Designing a minibinder against a Streptomyces oxidase family protein

The starting design is a helical minibinder of 77 residues, and its target is a pyridoxamine 5'-phosphate oxidase family protein from Streptomyces.

Starting design: MSMEEEIEKLVEKFKKLSKNKNPSEEEIDKVFDEVIEFKKKVGNAKVDNELYTKISYVLHKKPNERVDDRLDEVFPV

Target: MSRARVELRAATRAFLTSPHPAAFTTLRPDGTPHVTPVRFTFDAATGLVRVTTRAGARKARNVVAGGPAAPVALCQADGFRWVTLEGRAAVTDDPARLAEAIRRYSDRYGADPPAPPDLVVVEIAVDRVLSRDL

The predicted pose of the binder on its target:
């Protein structure tokens, strides 16, 4: 079966290309939420969201602890306009996937992401979109 | 003293911290407080990438949850 892909309205896709940071929610091992702002990229062709971070960061550790498909959410808001992307996440340090995440980040934000020695990418397969009038 | 020399002094403090197998929360917080003071003095945007990268290099082989949490707090994405 082909990979499921969430269809996004044109206004939603346009909003997600803006440079606004998004609130990224992961679950700690005890089930409590951890929320921090992140930069991210969204690939409409695959439905994949990418967040670069350190392997030691709380968000990365939370995703690893949540297993191979850890539930996560990412909300980008600008005033009254907002989009929440819900999905399942995993962490990878695969060199080719890291290189792709770095390229996409640089294309969106005009500069490379910070490159700590334990750089990883959180890959989120989006399976639900919430928004209002986007 | 040049900005690079100040960065190197801060990095050396993290090297000393990393030699302690079980640093206290107070020891950890004091070193990060110095980073915060430095960033306020020189401007966060000018130093964040270099400091984050160098400090992460020193610390990544010695995991410590307090240190990792403070690193995330002091260097937002």
């Amino acid at each position: 079966m082909s990979r499921a892909r969430v269809e996004l309205r044109a206004a939603t896709r346009a909003f997600l290309t803006s440079p606004h940071p998004a609130a990224f929610t992961t679950l700690r091992p005890d089930g409590t939420p951890h929320v921090t702002p992140v930069r991210f990229t969204f690939d409409a062709a695959t439905g994949l969201v990418r967040v670069t971070t350190r392997a030691g960061a709380r968000k990365a550790r939370n995703v690893v602890a949540g297993g191979p498909a850890a539930p996560v959410a990412l909300c980008q808001a600008d005033g009254f306009r907002w989009v929440t992307l819900e999905g399942r996440a995993a962490v990878t340090d695969d060199p080719a996937r890291l290189a792709e995440a770095i390229r996409r980040y640089s294309d969106r934000y005009g500069a490379d992401p910070p490159a700590p020695p334990d750089l990883v990418v959180v890959e989120i397969a989006v399976d639900r979109v919430l928004s209002r009038d986007l | 003293m040049s900005m690079e020399e100040e960065i190197e002094k801060l990095v050396e403090k993290f090297k000393k911290l990393s030699k302690n197998k079980n640093p206290s929360e107070e020891e950890i917080d004091k070193v990060f407080d110095e980073v915060i003071e430095f960033k306020k003095k020189v401007g966060n945007a000018k130093v964040d990438n270099e400091l984050y990268t160098k400090i992460s290099y020193v610390l990544h082989k010695k995991p410590n949850e307090r240190v990792d949490d403070r690193l995330d707090e002091v260097f937002p994405v």

The binder sits on the target through its third and fourth helices. On the third, Y52, S56, Y57 and H60 line a proline-rich target loop running from P114 to D118. On the fourth, the acidic E65, D68, D69 and D72 face the target's R54, R58 and R61.

All structures here, and all verdicts on binding, are computed rather than measured. Each step makes substitutions in the binder and is compared with the working design, the best one so far.

Step 1. Binder D72 forms a salt bridge with target R54, rests on A57 and hydrogen-bonds to the backbone of R58, while binder V77 only grazes the target. What do D72F and V77A do?

Result: The variant ranks far worse, with no reliable pose. Phenylalanine can make neither of the aspartate's polar interactions, a plausible cause, though V77A may contribute.

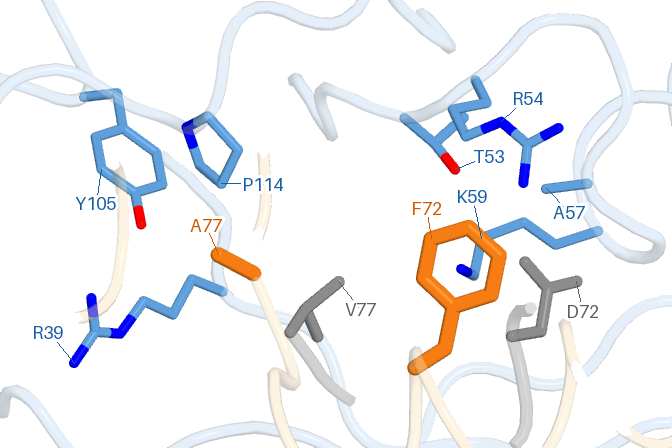
D72F and V77A near target R54, K59 and P114, with old side chains gray, new ones orange and target residues blue. Throughout, dashed lines are the polar contacts of just the one model drawn; the discussion ignores those that don't recur across predictions.

Step 2. Binder H60 lies against target P117 and D118, and binder D68 holds target R54 by a salt bridge and a backbone hydrogen bond. How do H60R and D68Q fare?

Result: They underperform in silico, and the binder cannot be placed with confidence. Together they add positive charge, which may sit poorly beside so many target arginines.

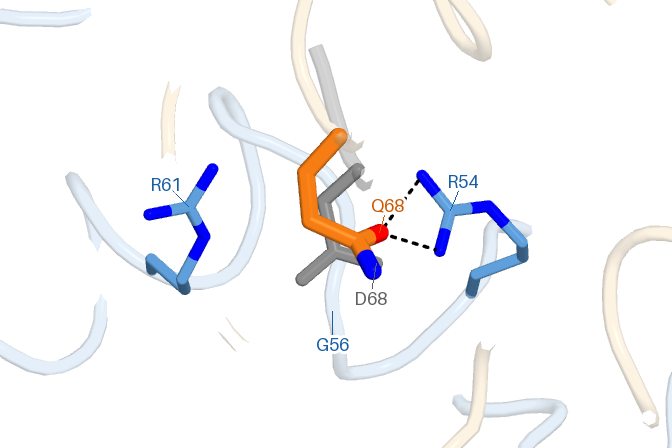
D68Q beside target R54, G56 and R61.

Step 3. Binder Y52 hydrogen-bonds to target R54 and lies against it, P114 and P116. Binder E65 pairs with target R58 and R61. What follows from Y52F and E65V?

Result: The ranking holds about level. F52 keeps the ring's packing, and V65 leans on target R61. The tyrosine hydroxyl and the glutamate's charge both appear dispensable here.

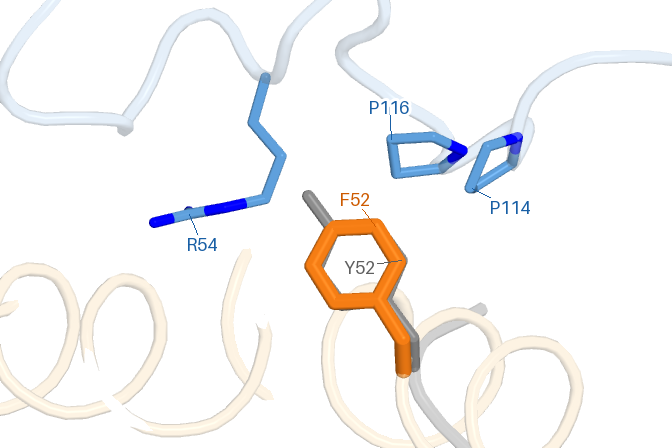
Y52F among target R54, P114 and P116.

Step 4. What if D72A replaces the binder aspartate paired with target R54, and V77T alters the lightly engaged terminal valine?

Result: The pair is predicted to diminish binding and yields no trustworthy pose. Alanine is small, so lost charge is a likelier explanation than crowding, although V77T cannot be excluded.

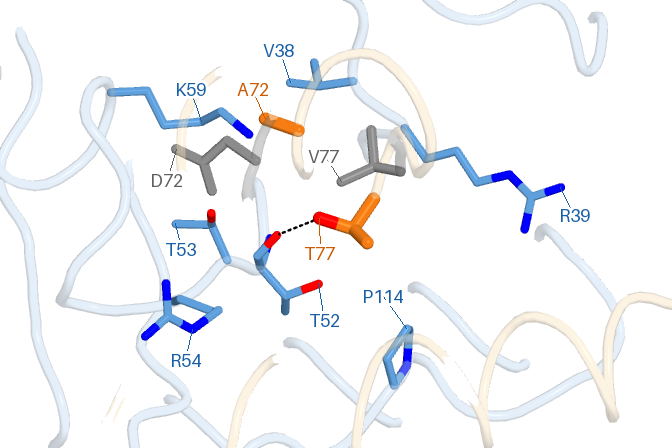
V77T and D72A near target V38, R54, K59 and P114.

Step 5. Binder E65 and D72 form salt bridges with the target's arginine cluster. How does the design respond to E65P and D72S?

Result: It ranks worse, and its placement is uncertain. The fourth helix gives up negative charge, and proline, lacking a backbone NH, may also disturb it.

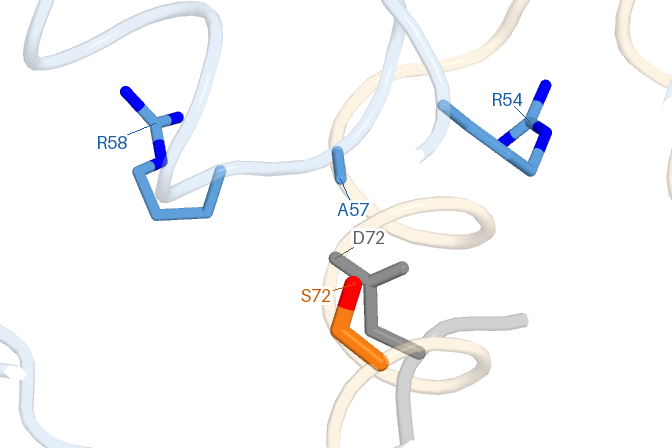
D72S beside target R54, A57 and R58.

Step 6. The ring of binder Y57 rests on target P117. What does Y57F do?

Result: Predicted binding is essentially unchanged. F57 rests on the same proline. Aromatic faces stack well on proline rings, and that contact probably needs no hydroxyl.

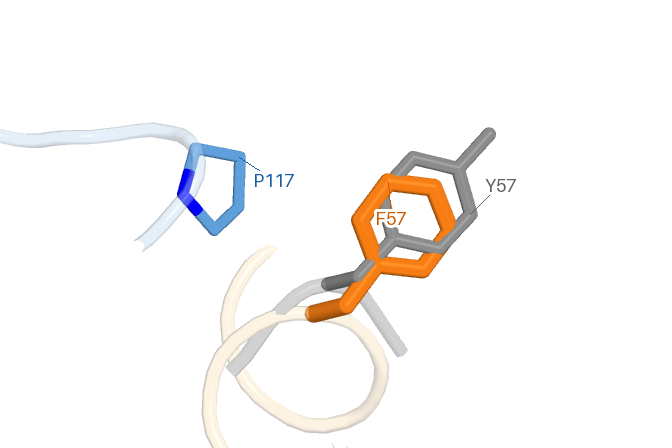
Y57F against target P117.

Step 7. Binder D69 pairs with target R58, and binder D72 with target R54. What happens when D69E and D72E lengthen both acids?

Result: The variant ranks about the same. E69 switches to target R28, while E72 pairs with target K59 and bonds to the backbone of R58 and K59. These new partners may offset lost bonds to R54. The working design is still the starting one.

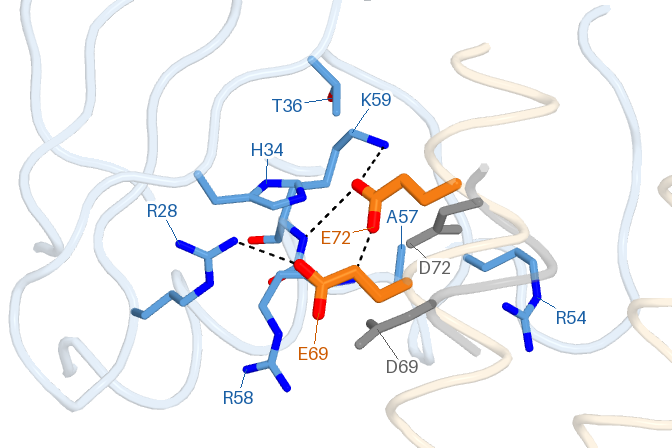
D72E and D69E among target R28, R54, R58 and K59.

Step 8. Binder H60 touches target P117 and D118, and binder E65 pairs with target R58 and R61. What about H60M and E65Y?

Result: This combination underperforms in silico, without a dependable pose. Since step 3 tolerated a neutral residue at 65, the tyrosine's bulk or the missing histidine is more suspect than charge alone.

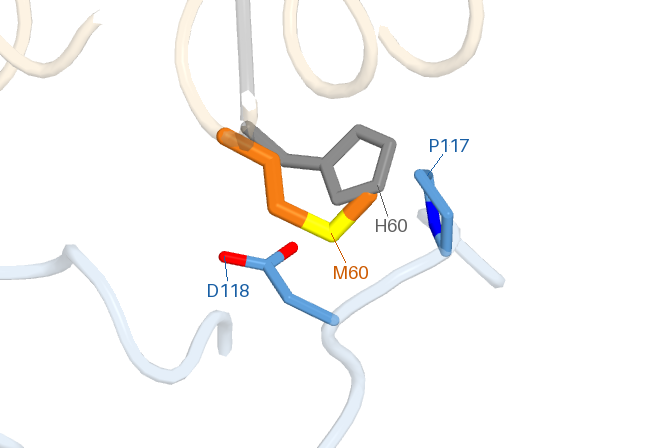
H60M beside target P117 and D118.

Step 9. How do H60I and D72I fare, putting isoleucine at the binder's contacts with target P117 and R54, respectively?

Result: They rank worse, and no convincing pose emerges. Every variant so far that removes the acid at 72 has lost ground, as has every one replacing H60, though always alongside another substitution.

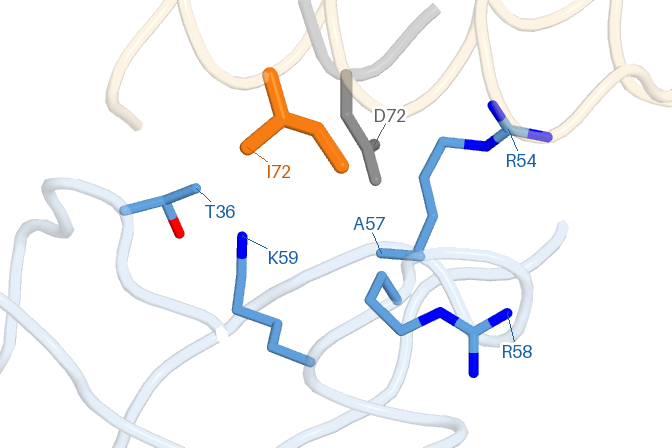
D72I near target R54, A57, R58 and K59.

Step 10. Neither binder A45, on the third helix, nor K62, in the following loop, touches the target steadily. What comes of A45I and K62Y?

Result: The pair is predicted to boost binding greatly and becomes the working design. The pose shifts, and I45 packs against target R39, Y109 and A111. Binder N49 now hydrogen-bonds to target Y105 and the backbone of D112, while binder D69 loses its salt bridge. The larger hydrophobic side chain at 45 probably extends the interface, but Y62, despite having no steady contact, could help indirectly.

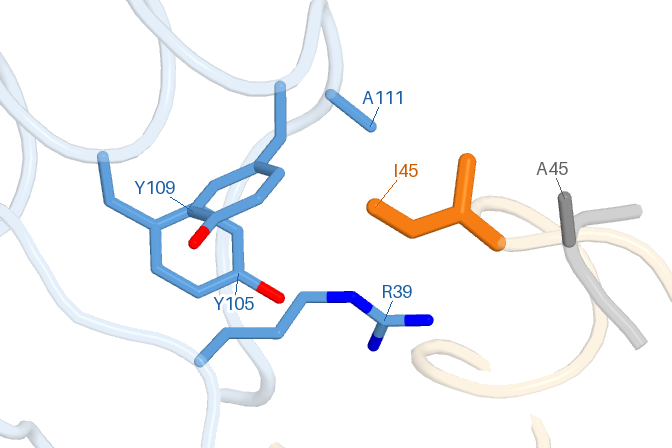
A45I near target R39, Y105, Y109 and A111, with the old binder laid onto the new pose.

Step 11. In this pose, binder D68 forms salt bridges with target R54 and R61. What does D68S do?

Result: It outperforms the working design in silico and is carried forward. S68 hydrogen-bonds to target R54, through backbone as well as side chain. A small polar residue may fit this spot more closely than a charged one.

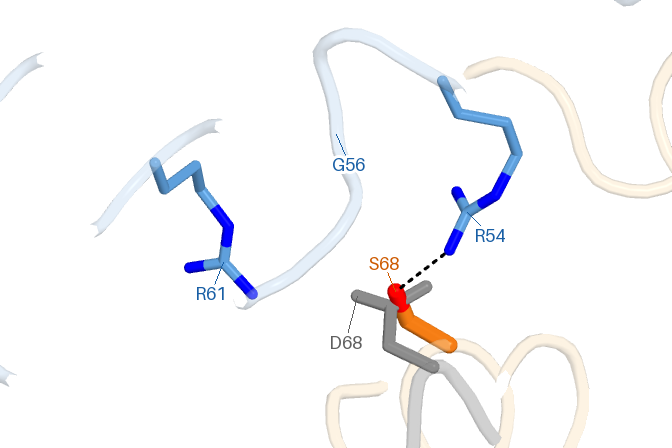
D68S beside target R54, G56 and R61.

Step 12. Binder N44, in a loop, and E73, on the fourth helix, have no lasting target contacts. How do N44S and E73Q compare?

Result: They rank better, and both join the working design. S44 stays out of contact, and Q73 only brushes target T36 and P37. Elsewhere, binder D69 gains a hydrogen bond to target H34, binder D72 a salt bridge to K59, and binder P76 contact with V38, while some other packing is lost. The benefit seems indirect and cannot be assigned to either substitution.

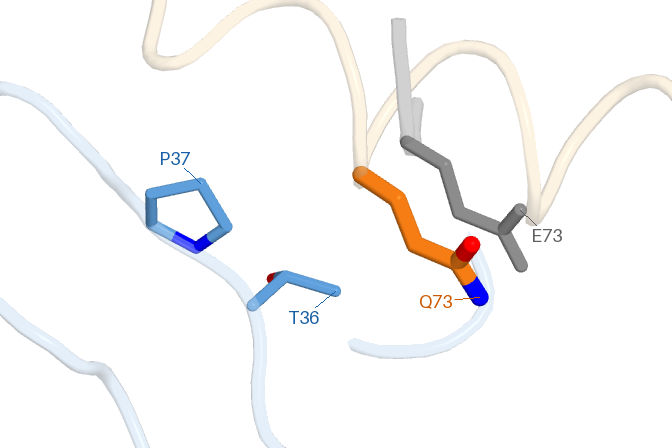
E73Q near target T36 and P37.

Step 13. Binder S56 sits against target P116. What happens with S56G?

Result: The ranking hardly moves. G56 only skims target R54, P116 and P117, suggesting that the serine side chain adds little. S56 stays.

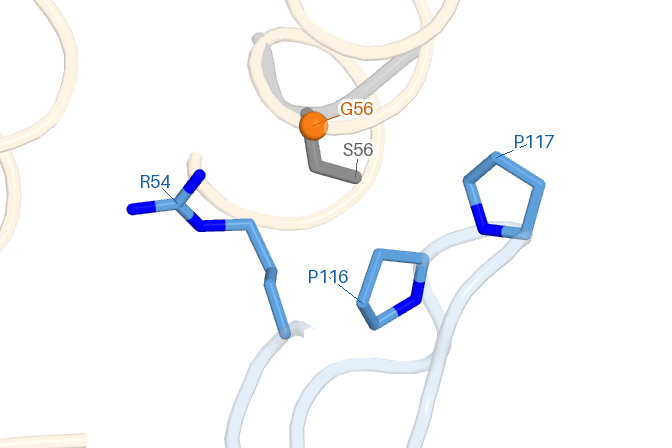
S56G near target R54, P116 and P117.

Step 14. Binder S56 still touches target P116, and binder D72 pairs with target R54 and K59. What do S56E and D72E bring?

Result: They are predicted to diminish binding sharply. E72 keeps the same partners and E56 adds a salt bridge to target R54, but binder Y52 loses its hold on that arginine and binder S68 its backbone bond. E56 may draw R54 away from them. D72E was tolerated in step 7, though in an earlier design.

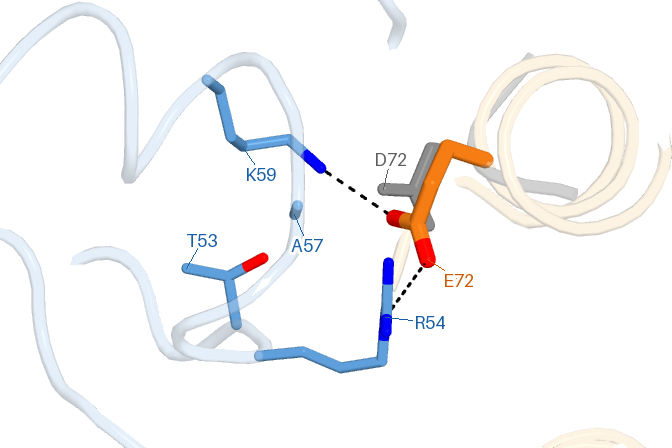
D72E beside target R54, A57 and K59.

Step 15. Binder Q73 lightly touches target T36 and P37. How does Q73A fare?

Result: It performs on a par in silico, and Q73 stays. A73 makes the same faint contact, so the glutamine's amide seems unimportant. The backbone bond from binder S68 to target R54 disappears without evident cost.

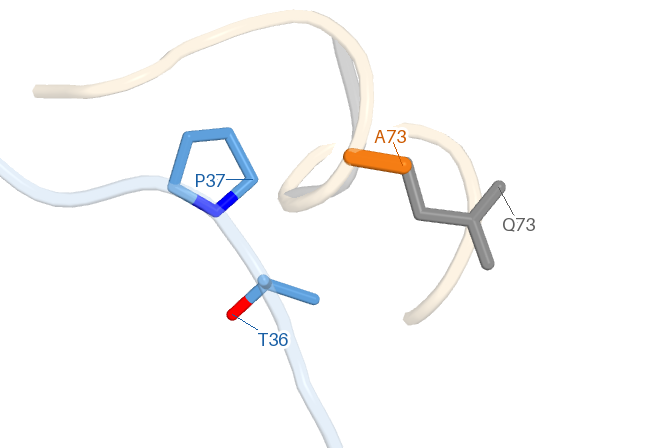
Q73A near target T36 and P37.

Step 16. Binder K9 and V42, on the first and second helices, make no steady target contact. What is the effect of K9S and V42T?

Result: Predicted binding stays about level, and neither is kept. Binder I45 regains contact with target A111, but both new residues remain off the interface, which probably explains the indifference.

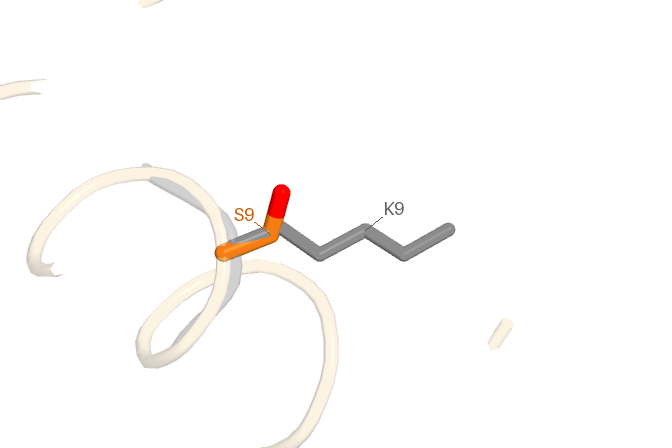
K9S, with no target residue close enough to draw.

Step 17. Binder S56 and Y57 rest on target P116 and P117. What follows from S56Y and Y57L?

Result: The variant ranks worse. Y56 packs on target R54, P116 and P117 and hydrogen-bonds to D118. However, L57 has no steady contact, binder N49 leaves target P113, and binder T53 loses its backbone hydrogen bond and packing at target A115. The bulk at 56 may push the loop away, or leucine may substitute poorly for a ring.

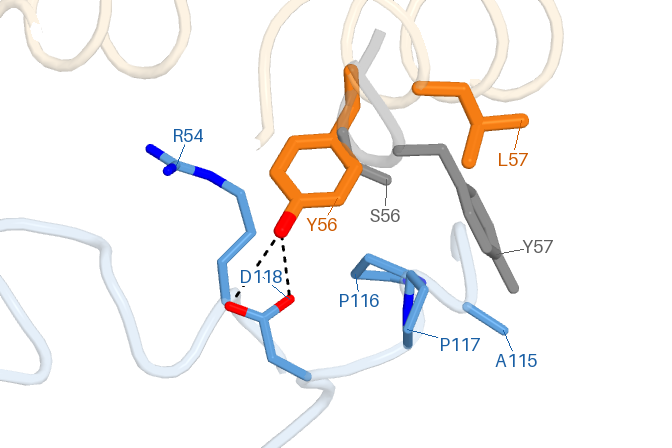
S56Y and Y57L along target R54 and A115 to D118.

Step 18. Binder Y52 bonds to target R54 and packs against it and P114, while binder E65 pairs with target R58 and R61. What do Y52Q and E65Y do?

Result: They underperform badly in silico, leaving no credible pose. Phenylalanine was tolerated at 52, so losing the ring may be the cause, but E65Y also featured in the setback of step 8.

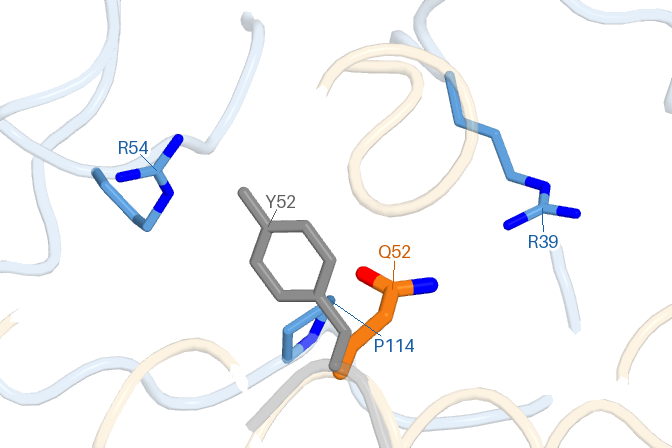
Y52Q near target R39, R54 and P114, with the variant laid onto the earlier design's pose.

Step 19. Binder I45 packs against target R39 and Y109, and binder Y57 against target P117. How do I45G and Y57R fare?

Result: The design ranks far worse. R57 still touches the proline, but G45 makes no steady contact, and binder N49 and T53 lose their hydrogen bonds to target Y105 and A115. Glycine removes hydrophobic packing and may loosen the helix, though the arginine could share the blame.

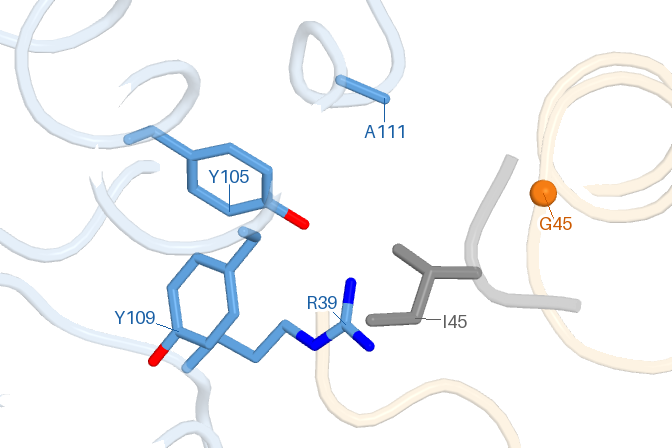
I45G near target R39, Y105, Y109 and A111.

The best design overall is the one from step 12, carrying N44S, A45I, K62Y, D68S and E73Q. It ranks far better than the start, and its predicted interface is confident.

Final design: MSMEEEIEKLVEKFKKLSKNKNPSEEEIDKVFDEVIEFKKKVGSIKVDNELYTKISYVLHKYPNERVSDRLDQVFPV

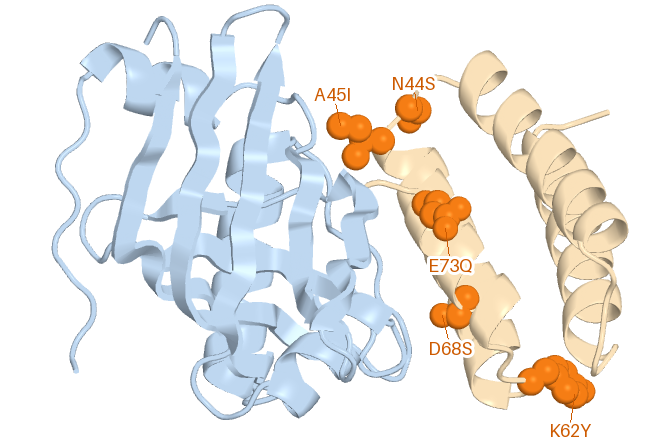
The final complex, with the target pale blue, the binder pale orange and side chains that differ from the start as orange spheres.

Along the binder's third helix, the predictions favor a branched hydrophobic residue at 45 against target R39 and Y109, and hydrogen-bonding residues at 49 and 53 for target Y105 and the backbone of the proline-rich loop. They favor aromatic rings at 52 and 57 against the target's prolines, with hydroxyls optional, a small residue at 56 and the retention of H60.

On the fourth helix, they favor serine at 68 beside target R54 and an acid at 72 for R54 and K59. Binder D69 bonds to target H34, and the tail residues P76 and V77 add packing and backbone hydrogen bonds.

The predictions discourage an uncharged residue at 72, long or bulky side chains at 56, proline or tyrosine at 65, and glycine at 45, although each was tried only alongside another substitution. An added salt bridge is no guarantee of better predicted binding, especially if it disturbs the contacts around target R54.